Mutating an antibody Fv against a bacterial ferredoxin family protein

The target is a bacterial ferredoxin family protein: MSGGYYMGIPRERIPWAPTVRQEVCSGCQSCVETCPNDVLAFDEQKSHAIVVKPLVCVVLCDKCAQFCPEDAIIFPDRIEFRKQLLQLARDSRQTPSPA

The starting Fv, with VH and VL each numbered sequentially: VH: QVQLPESGPRLVKPSETLSLTCSVSGESVNIRNNFWTWIRQHPGKGLEWIGNIYRKGSADYSPSLKTRLTISIDTSKNQFYLRLNSATAADTAVYYCARGPIGRIGGGYLFVGMDVWGQGTTVTVSS VL: DIVMTQSPLSLPVTPGEPASISCRSSQSLLIKSGRSLLDWYLQKPGQSPQLLIYLASNRASGVPDRFSGSGSGTYFTLKISRVEAEDVGVYYCMQGLYMFDTFGQGTKVEIK

Computed backbone of the complex, before any changes:
């Protein structure tokens, strides 16, 4: 999972992950329950979701936000992020990653 | 009762854009707990998922169609749309729209299946 | 991509007898609560598909109790306890967990 590639770009160089608006999260845990990659966990003390494994979030996946009844989960705009990915892929071909 | 009739041209020429409308009646497309889906079925073949759209306009697309595909929603007309560019004969199919409610199950909210389907519209891509 | 594989692809049946259809997912459909995001649909001849089962084992509204779903994770079964003539059509499983929903290839059920 982590250390993989997306469009030839190392995953760790791709800033795609959810952000939890903790002040509006109801604590229902749908996002924690349904993510097959364990990107999110539940903070028992604060009673809201937190992001614990951002690098295993599937690039351009925002399904957990679509299931959130409070709109508490935010992702980058997918259209603009795709443009960013295309540029990052071009830059990776011209500037090889350090070993 | 919720109904989802599909409409649009039944004949599309190759290289042109295939455009379909799903008109929703009996509820608003702006309802929080639904997503709206396009599915197609080639002659004599099975069901193929095309994509979903959510009330705020975010859409998920089938990887095989993504480069040619746009799904959009118009809450003021209570409609959502399918646009498939550069049509070929391989796009000949019956096209369905469907509703996918997100239901409360146990302590969370889950997809509970596509419970309402349109009647389907046949689109032929041919010279 | 997730591959959904149904078996058999064609199932001739005799009314009054049981029938069973299987669906296998290339990746687990299990979520932390123990549920699996697997649906079953029936498309009767000349009709739109209709939902039969959701979350692997829950019957949709109006679906007769002769239909039951079971299974978890990667292997699922739809059973018809006593087939009726109105049960003919093509049955599809579908996964809804991963980013791209995926149907199985279908199982055609028809009277012998």

All structures and binding effects here are computed predictions, not experimental measurements.

1. The first mutant has aspartate in place of VH Gly107, which grazes target Cys28, and phenylalanine in place of VL Lys32, which lies against target Val32 and Glu33 and forms a salt bridge with Asp38. Predicted affinity decreases sharply, and the starting design stays. The model cannot place this mutant reliably, but phenylalanine could not keep the salt bridge, and aspartate may be unwelcome near an already acidic patch.

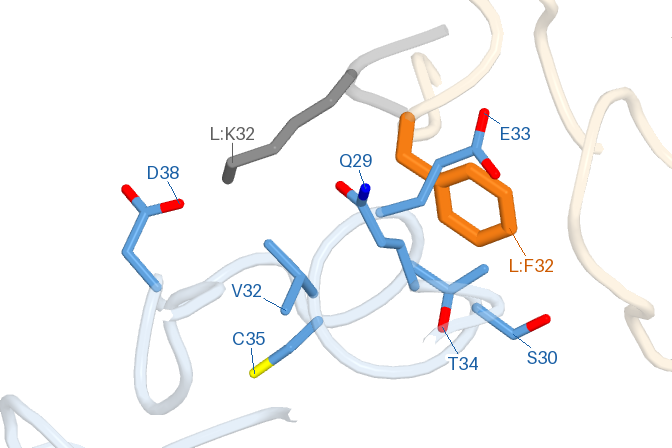
Phenylalanine replacing VL Lys32, overlaid on the earlier pose near target Val32, Glu33 and Asp38, with the old side chain gray, the new one orange and target residues blue. Dashes in these pictures mark polar contacts in a single prediction; the text goes by what most predictions agree on, which may be fewer bonds.

2. Asparagine goes in place of VL Ile31, which rests on target Glu33 and Thr34, and alanine in place of VL Tyr98, which covers target Pro36 and hydrogen-bonds to Lys63 through its backbone. The calculation strongly disfavors the pair. No dependable pose emerges; lost nonpolar surface is a plausible cause.

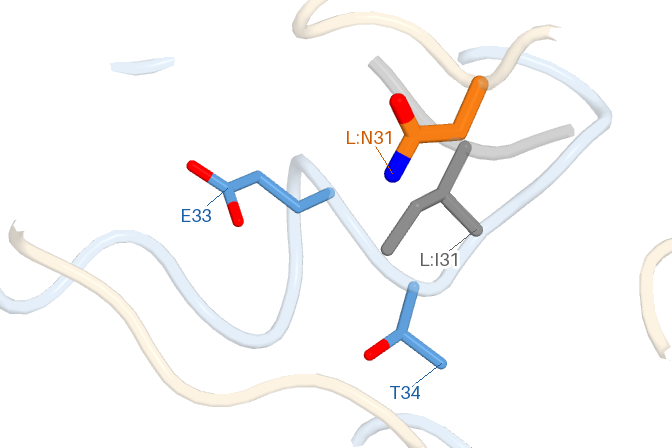
Asparagine replacing VL Ile31, with target Glu33 and Thr34.

3. Next comes isoleucine in place of VH Leu110, which brushes target Thr34, with arginine in place of VL Lys32, the partner of target Asp38. Predicted affinity is essentially unchanged, so neither is adopted. Arginine keeps the salt bridge and adds a main-chain hydrogen bond with target Glu33, which the isoleucine just reaches, while VH Phe111 leaves target Phe67. Either positive side chain seems acceptable opposite Asp38.

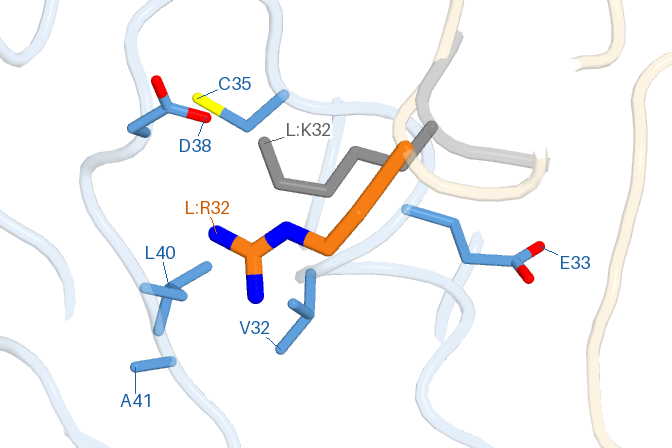
Arginine replacing VL Lys32, with target Val32, Glu33 and Asp38.

4. This mutant puts leucine in place of VH Arg32 and tyrosine in place of VH Arg55. Both arginines pair with target Asp71, and the first also touches Pro69 and hydrogen-bonds to its backbone. By the model, it is much less likely to bind. Its pose is uncertain, but removing both charges from around the aspartate is probably costly.

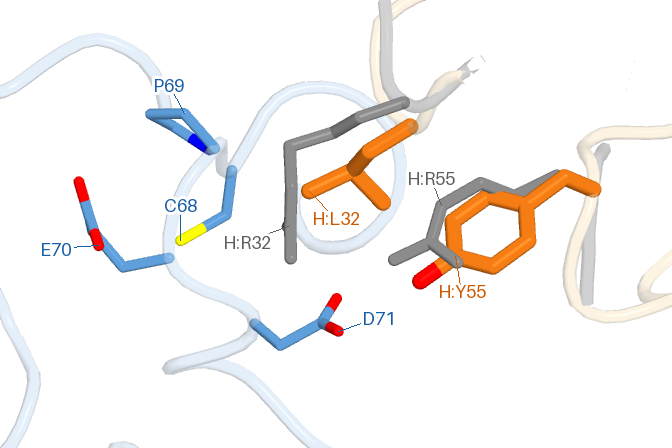
Leucine and tyrosine replacing VH Arg32 and Arg55, with target Pro69 and Asp71.

5. In CDR-L1, histidine in place of VL Ile31 joins phenylalanine in place of VL Lys32; the original pair spans target Val32 to Thr34 and reaches Asp38. The mutations are predicted to impair binding severely. Again there is no trustworthy pose, and the missing positive charge is a suspect shared with the first mutant.

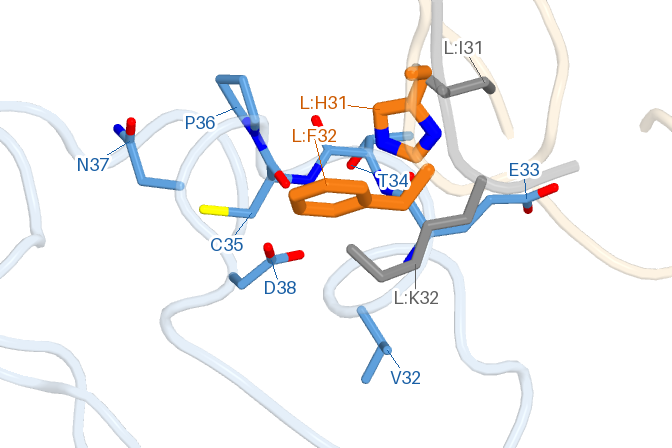
Histidine and phenylalanine replacing VL Ile31 and Lys32, overlaid on the earlier pose along target Val32 to Asp38.

6. Here arginine is in place of VL Ser33, which hydrogen-bonds to target Glu33, and glutamine in place of VL Tyr98, the ring over target Pro36. Predicted affinity decreases. Without a settled pose, I can only suggest that any attraction between arginine and the glutamate fails to offset the lost ring.

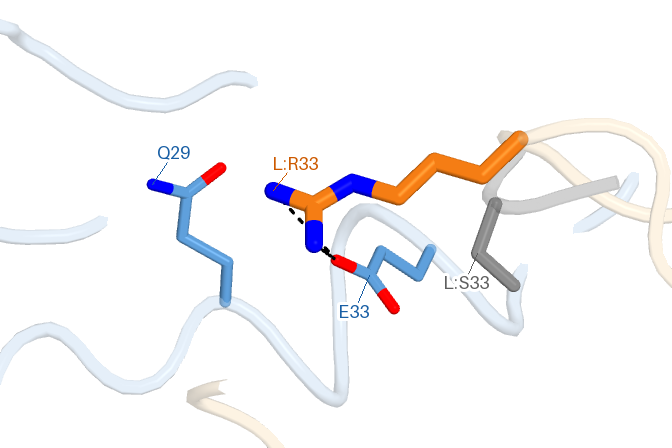
Arginine replacing VL Ser33, with target Gln29 and Glu33.

7. Tyrosine in place of VH Asp60, which pairs with target Arg78 but sits near the like-charged Asp62, accompanies leucine in place of VH Phe111, which contacts target Phe67. This mutant is disfavored by the calculation, leaving the starting design ahead. Its placement is unreliable, though the lost salt bridge and aromatic contact may outweigh any relief of repulsion.

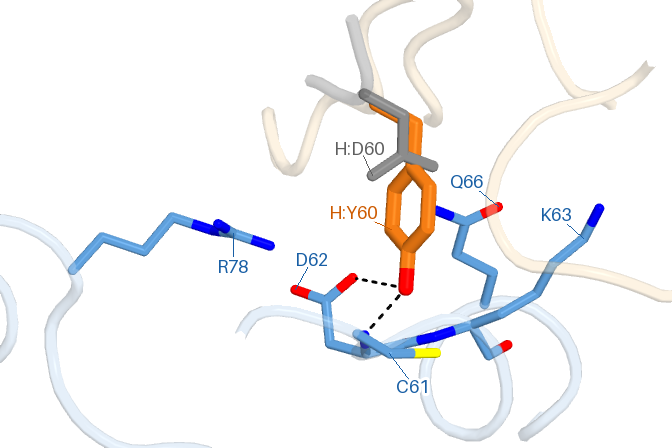
Tyrosine replacing VH Asp60, with target Asp62 and Arg78.

8. Now lysine stands in place of VH Arg32, which engages target Pro69 and Asp71, and serine in place of VH Gly107, at the edge of target Cys28. Predicted affinity increases, and this becomes the best design so far. Lysine keeps the proline contacts but loses the salt bridge, and serine still only grazes the cysteine, so the contacts do not explain the gain.

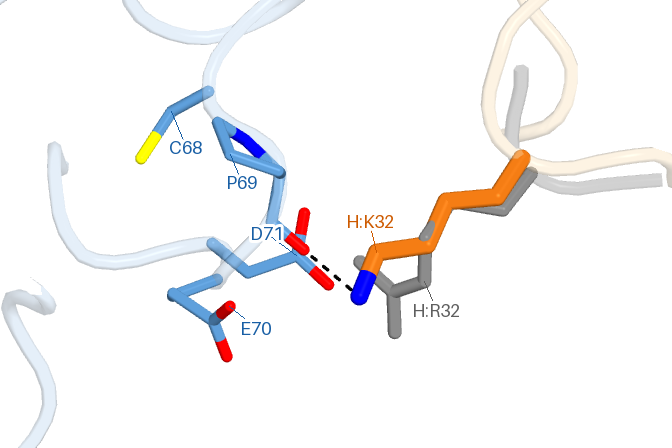
Lysine replacing VH Arg32, with target Pro69 and Asp71.

9. The next mutant has leucine in place of VH Phe35, which makes no lasting target contact, and asparagine in place of VL Gly96, whose backbone hydrogen-bonds to target Lys63. The calculation favors it, and both mutations are carried forward. Leucine meets target Phe67, and asparagine adds a side-chain bond to Lys63. These gains apparently outweigh the lost salt bridges from VH Arg55 to target Asp71 and VL Asp101 to target Lys63.

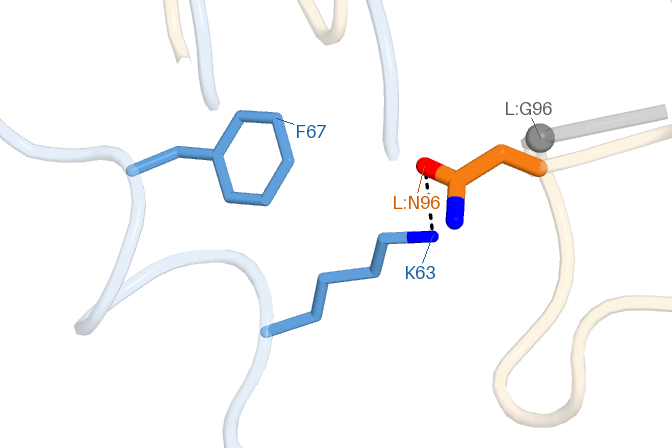
Asparagine replacing VL Gly96, with target Lys63 and Phe67.

10. Glycine returns in place of both VH Ser107, beside target Cys28, and VL Asn96, bonded to target Lys63. Predicted affinity drops steeply, so serine and asparagine stay. The side-chain bond to Lys63 disappears and VH Leu35 leaves target Phe67, although VH Lys32 gains a salt bridge with target Asp71. The glycines may leave the CDR3 loops too flexible.

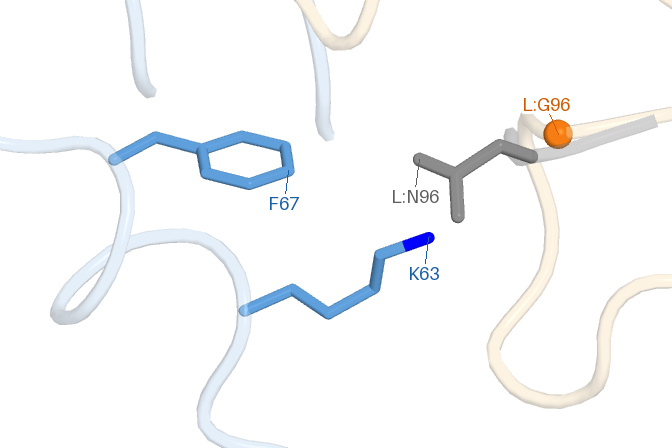
Glycine replacing VL Asn96, with target Lys63 and Phe67.

11. Alanine goes in place of VH Asn34, which has no regular target partner, and leucine in place of VL Met99, which lies against target Leu60 and Cys61. The mutant is less likely to bind, by the model, than the best design so far. Leucine reaches only Cys61, and VL Asn96 loses its side-chain bond to target Lys63, so the branched residue may fit less well.

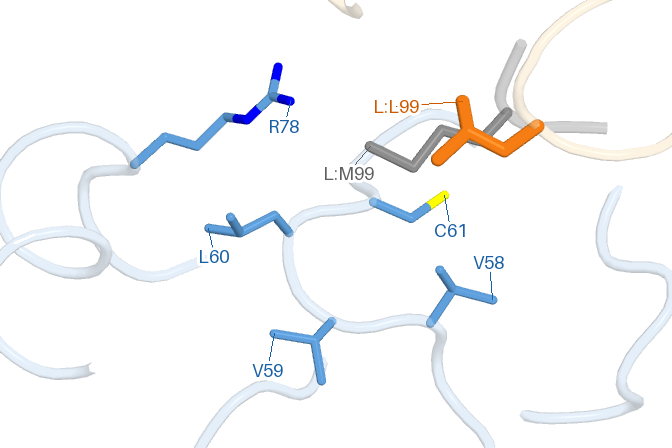
Leucine replacing VL Met99, with target Leu60 and Cys61.

12. Isoleucine in place of VL Ser33, by now only skimming target Glu33, comes with asparagine in place of VL Met99, beside target Leu60 and Cys61. Together they are predicted to improve binding, giving a new best design so far. Isoleucine remains peripheral, while asparagine keeps the Cys61 contact and hydrogen-bonds to the Leu60 backbone. VL Asn96 loses its side-chain bond, but VH Ser107, Tyr109 and Leu110 gain contacts with target Glu33, Ser30 and Thr34, respectively. The benefit may lie in how the whole Fv seats itself.

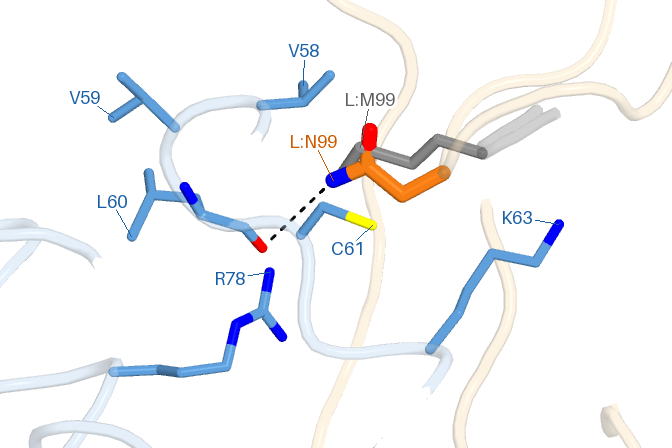
Asparagine replacing VL Met99, with target Leu60, Cys61 and Lys63.

13. This mutant carries arginine in place of VH Ser58, which hydrogen-bonds to target Asp62 and Arg78, and glutamine in place of VL Lys32, which now bonds to the backbone of target Val32 and Cys35 as well as Asp38. It is heavily disfavored by the calculation and set aside. Arginine pairs with Asp62 but approaches the positive Arg78, which loses its bonds to VH Ala59 and Asp60. Glutamine trades the Asp38 salt bridge for a hydrogen bond and misses Val32 and Cys35. Both sites probably suffer.

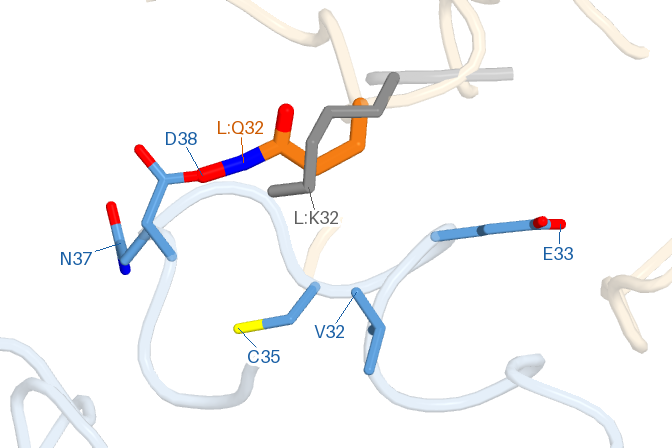
Glutamine replacing VL Lys32, with target Val32, Cys35 and Asp38.

14. Alanine is tried in place of VH Leu35, which touches target Phe67, and leucine in place of VL Asn99, bonded to the target Leu60 backbone. A large decrease in predicted affinity follows. Both interactions vanish, as does the contact of VH Tyr54 with Phe67. New contacts with target Lys63, including a salt bridge from VL Asp101, evidently do not compensate.

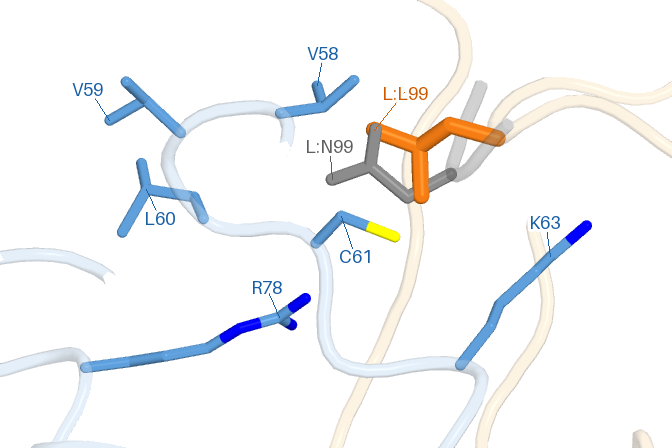
Leucine replacing VL Asn99, with target Leu60, Cys61 and Lys63.

15. Proline in place of VL Lys32, the partner of target Asp38, is combined with serine in place of VL Asn99, next to target Leu60 and Cys61. The model predicts impaired binding, and the best design so far stands. Proline lies along target Glu33 to Cys35 without the lysine's polar bonds. Serine touches Cys61 but appears too short to bond to Leu60.

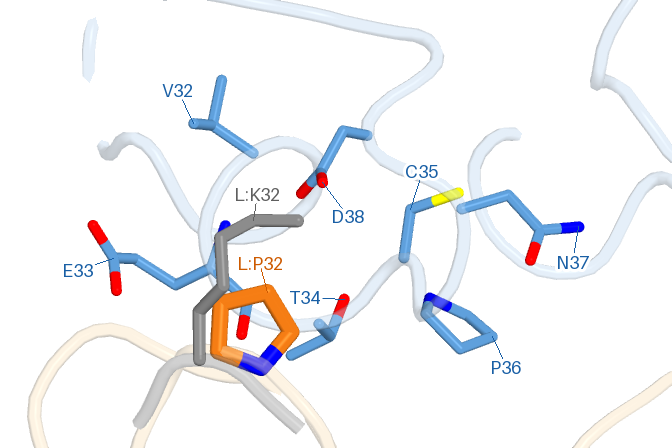
Proline replacing VL Lys32, with target Glu33, Thr34, Cys35 and Asp38.

16. Here we have glutamate in place of VH Asp60, paired with target Arg78, and methionine in place of VH Tyr109, which contacts target Ser30 and Pro69. Binding is far less likely, by the model. Glutamate loses the salt bridge yet stays near target Asp62, suggesting that length matters as well as charge. Methionine keeps the backbone bond to Ser30 but shifts its packing to Phe67 and Pro69, and VL Asn99 releases target Leu60.

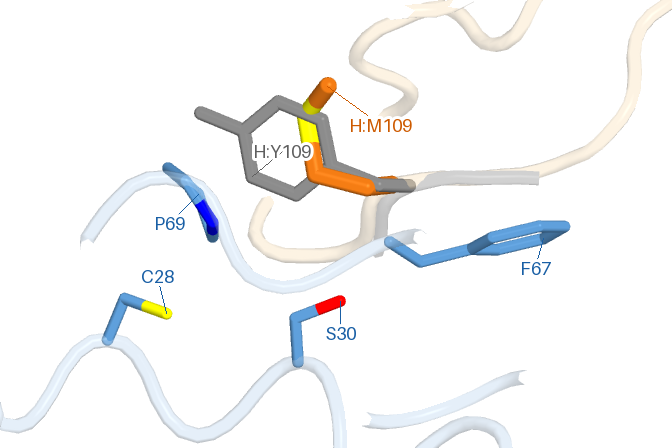
Methionine replacing VH Tyr109, with target Ser30, Phe67 and Pro69.

17. Asparagine goes in place of VH Leu35, against target Phe67, and isoleucine in place of VH Ser58, between target Asp62 and Arg78. The calculation disfavors the combination. Asparagine bonds to target Gln66 instead of touching the ring, and isoleucine cannot make the serine's hydrogen bonds. Each site seems to have received the opposite polarity to the one it prefers.

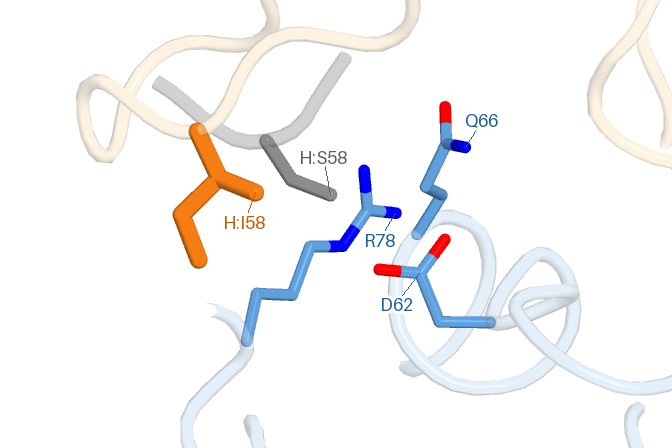
Isoleucine replacing VH Ser58, with target Asp62, Gln66 and Arg78.

18. Serine in place of VH Ile102, which contacts target Phe67, accompanies asparagine in place of VL Tyr98, which now covers target Pro36 and Val58 and bonds to Asn37 and Lys63. Predicted affinity decreases greatly, and neither is kept. Asparagine retains only the backbone bond to Lys63. Serine still touches Phe67, but VH Leu35 and Tyr54 withdraw from it, so both nonpolar patches probably weaken.

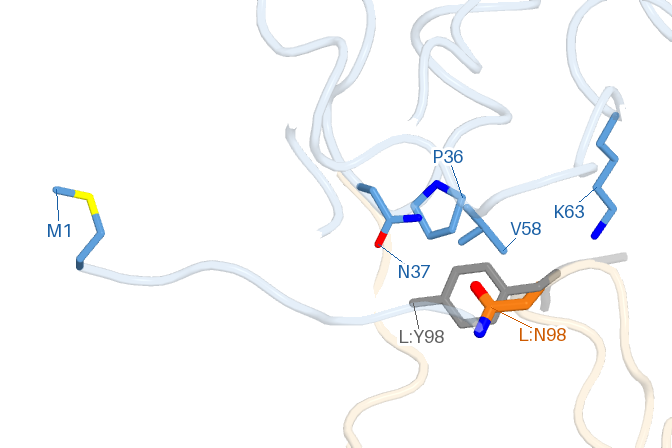
Asparagine replacing VL Tyr98, with target Pro36, Asn37, Val58 and Lys63.

The best design overall is mutant 12, with a confidently modelled interface and a predicted affinity far above the start. It carries VH Lys32, Leu35 and Ser107, and VL Ile33, Asn96 and Asn99: VH: QVQLPESGPRLVKPSETLSLTCSVSGESVNIKNNLWTWIRQHPGKGLEWIGNIYRKGSADYSPSLKTRLTISIDTSKNQFYLRLNSATAADTAVYYCARGPIGRIGSGYLFVGMDVWGQGTTVTVSS VL: DIVMTQSPLSLPVTPGEPASISCRSSQSLLIKIGRSLLDWYLQKPGQSPQLLIYLASNRASGVPDRFSGSGSGTYFTLKISRVEAEDVGVYYCMQNLYNFDTFGQGTKVEIK

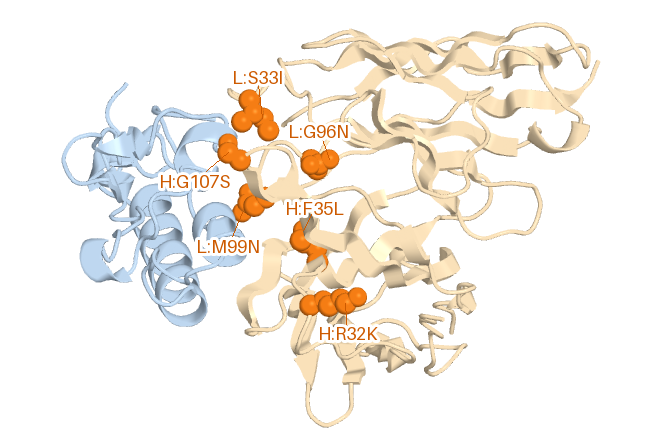
The final complex, with the target pale blue, the Fv pale orange and the side chains that differ from the start as orange spheres.

Because the mutations came in pairs, individual preferences are inferences. The predictions favor nonpolar cover for target Phe67, supplied by VH Leu35, Tyr54, Ile102 and Phe111, and an aromatic ring at VL Tyr98 over target Pro36 and Val58. They favor lysine or arginine at VL 32 facing target Asp38, and positive charge near target Asp71, supplied here by VH Lys56.

The target's Asp62 and Arg78 appear best served by a small hydroxyl at VH 58 and aspartate at VH 60. Asparagine at VL 99 suits the target Leu60 backbone, while VH Ser107 and VL Asn96 are favored together over glycines. By these calculations, avoid neutralizing VL 32, putting bulk at VH 58, lengthening or neutralizing VH Asp60, and placing small or polar residues at VH 35 or VL 98.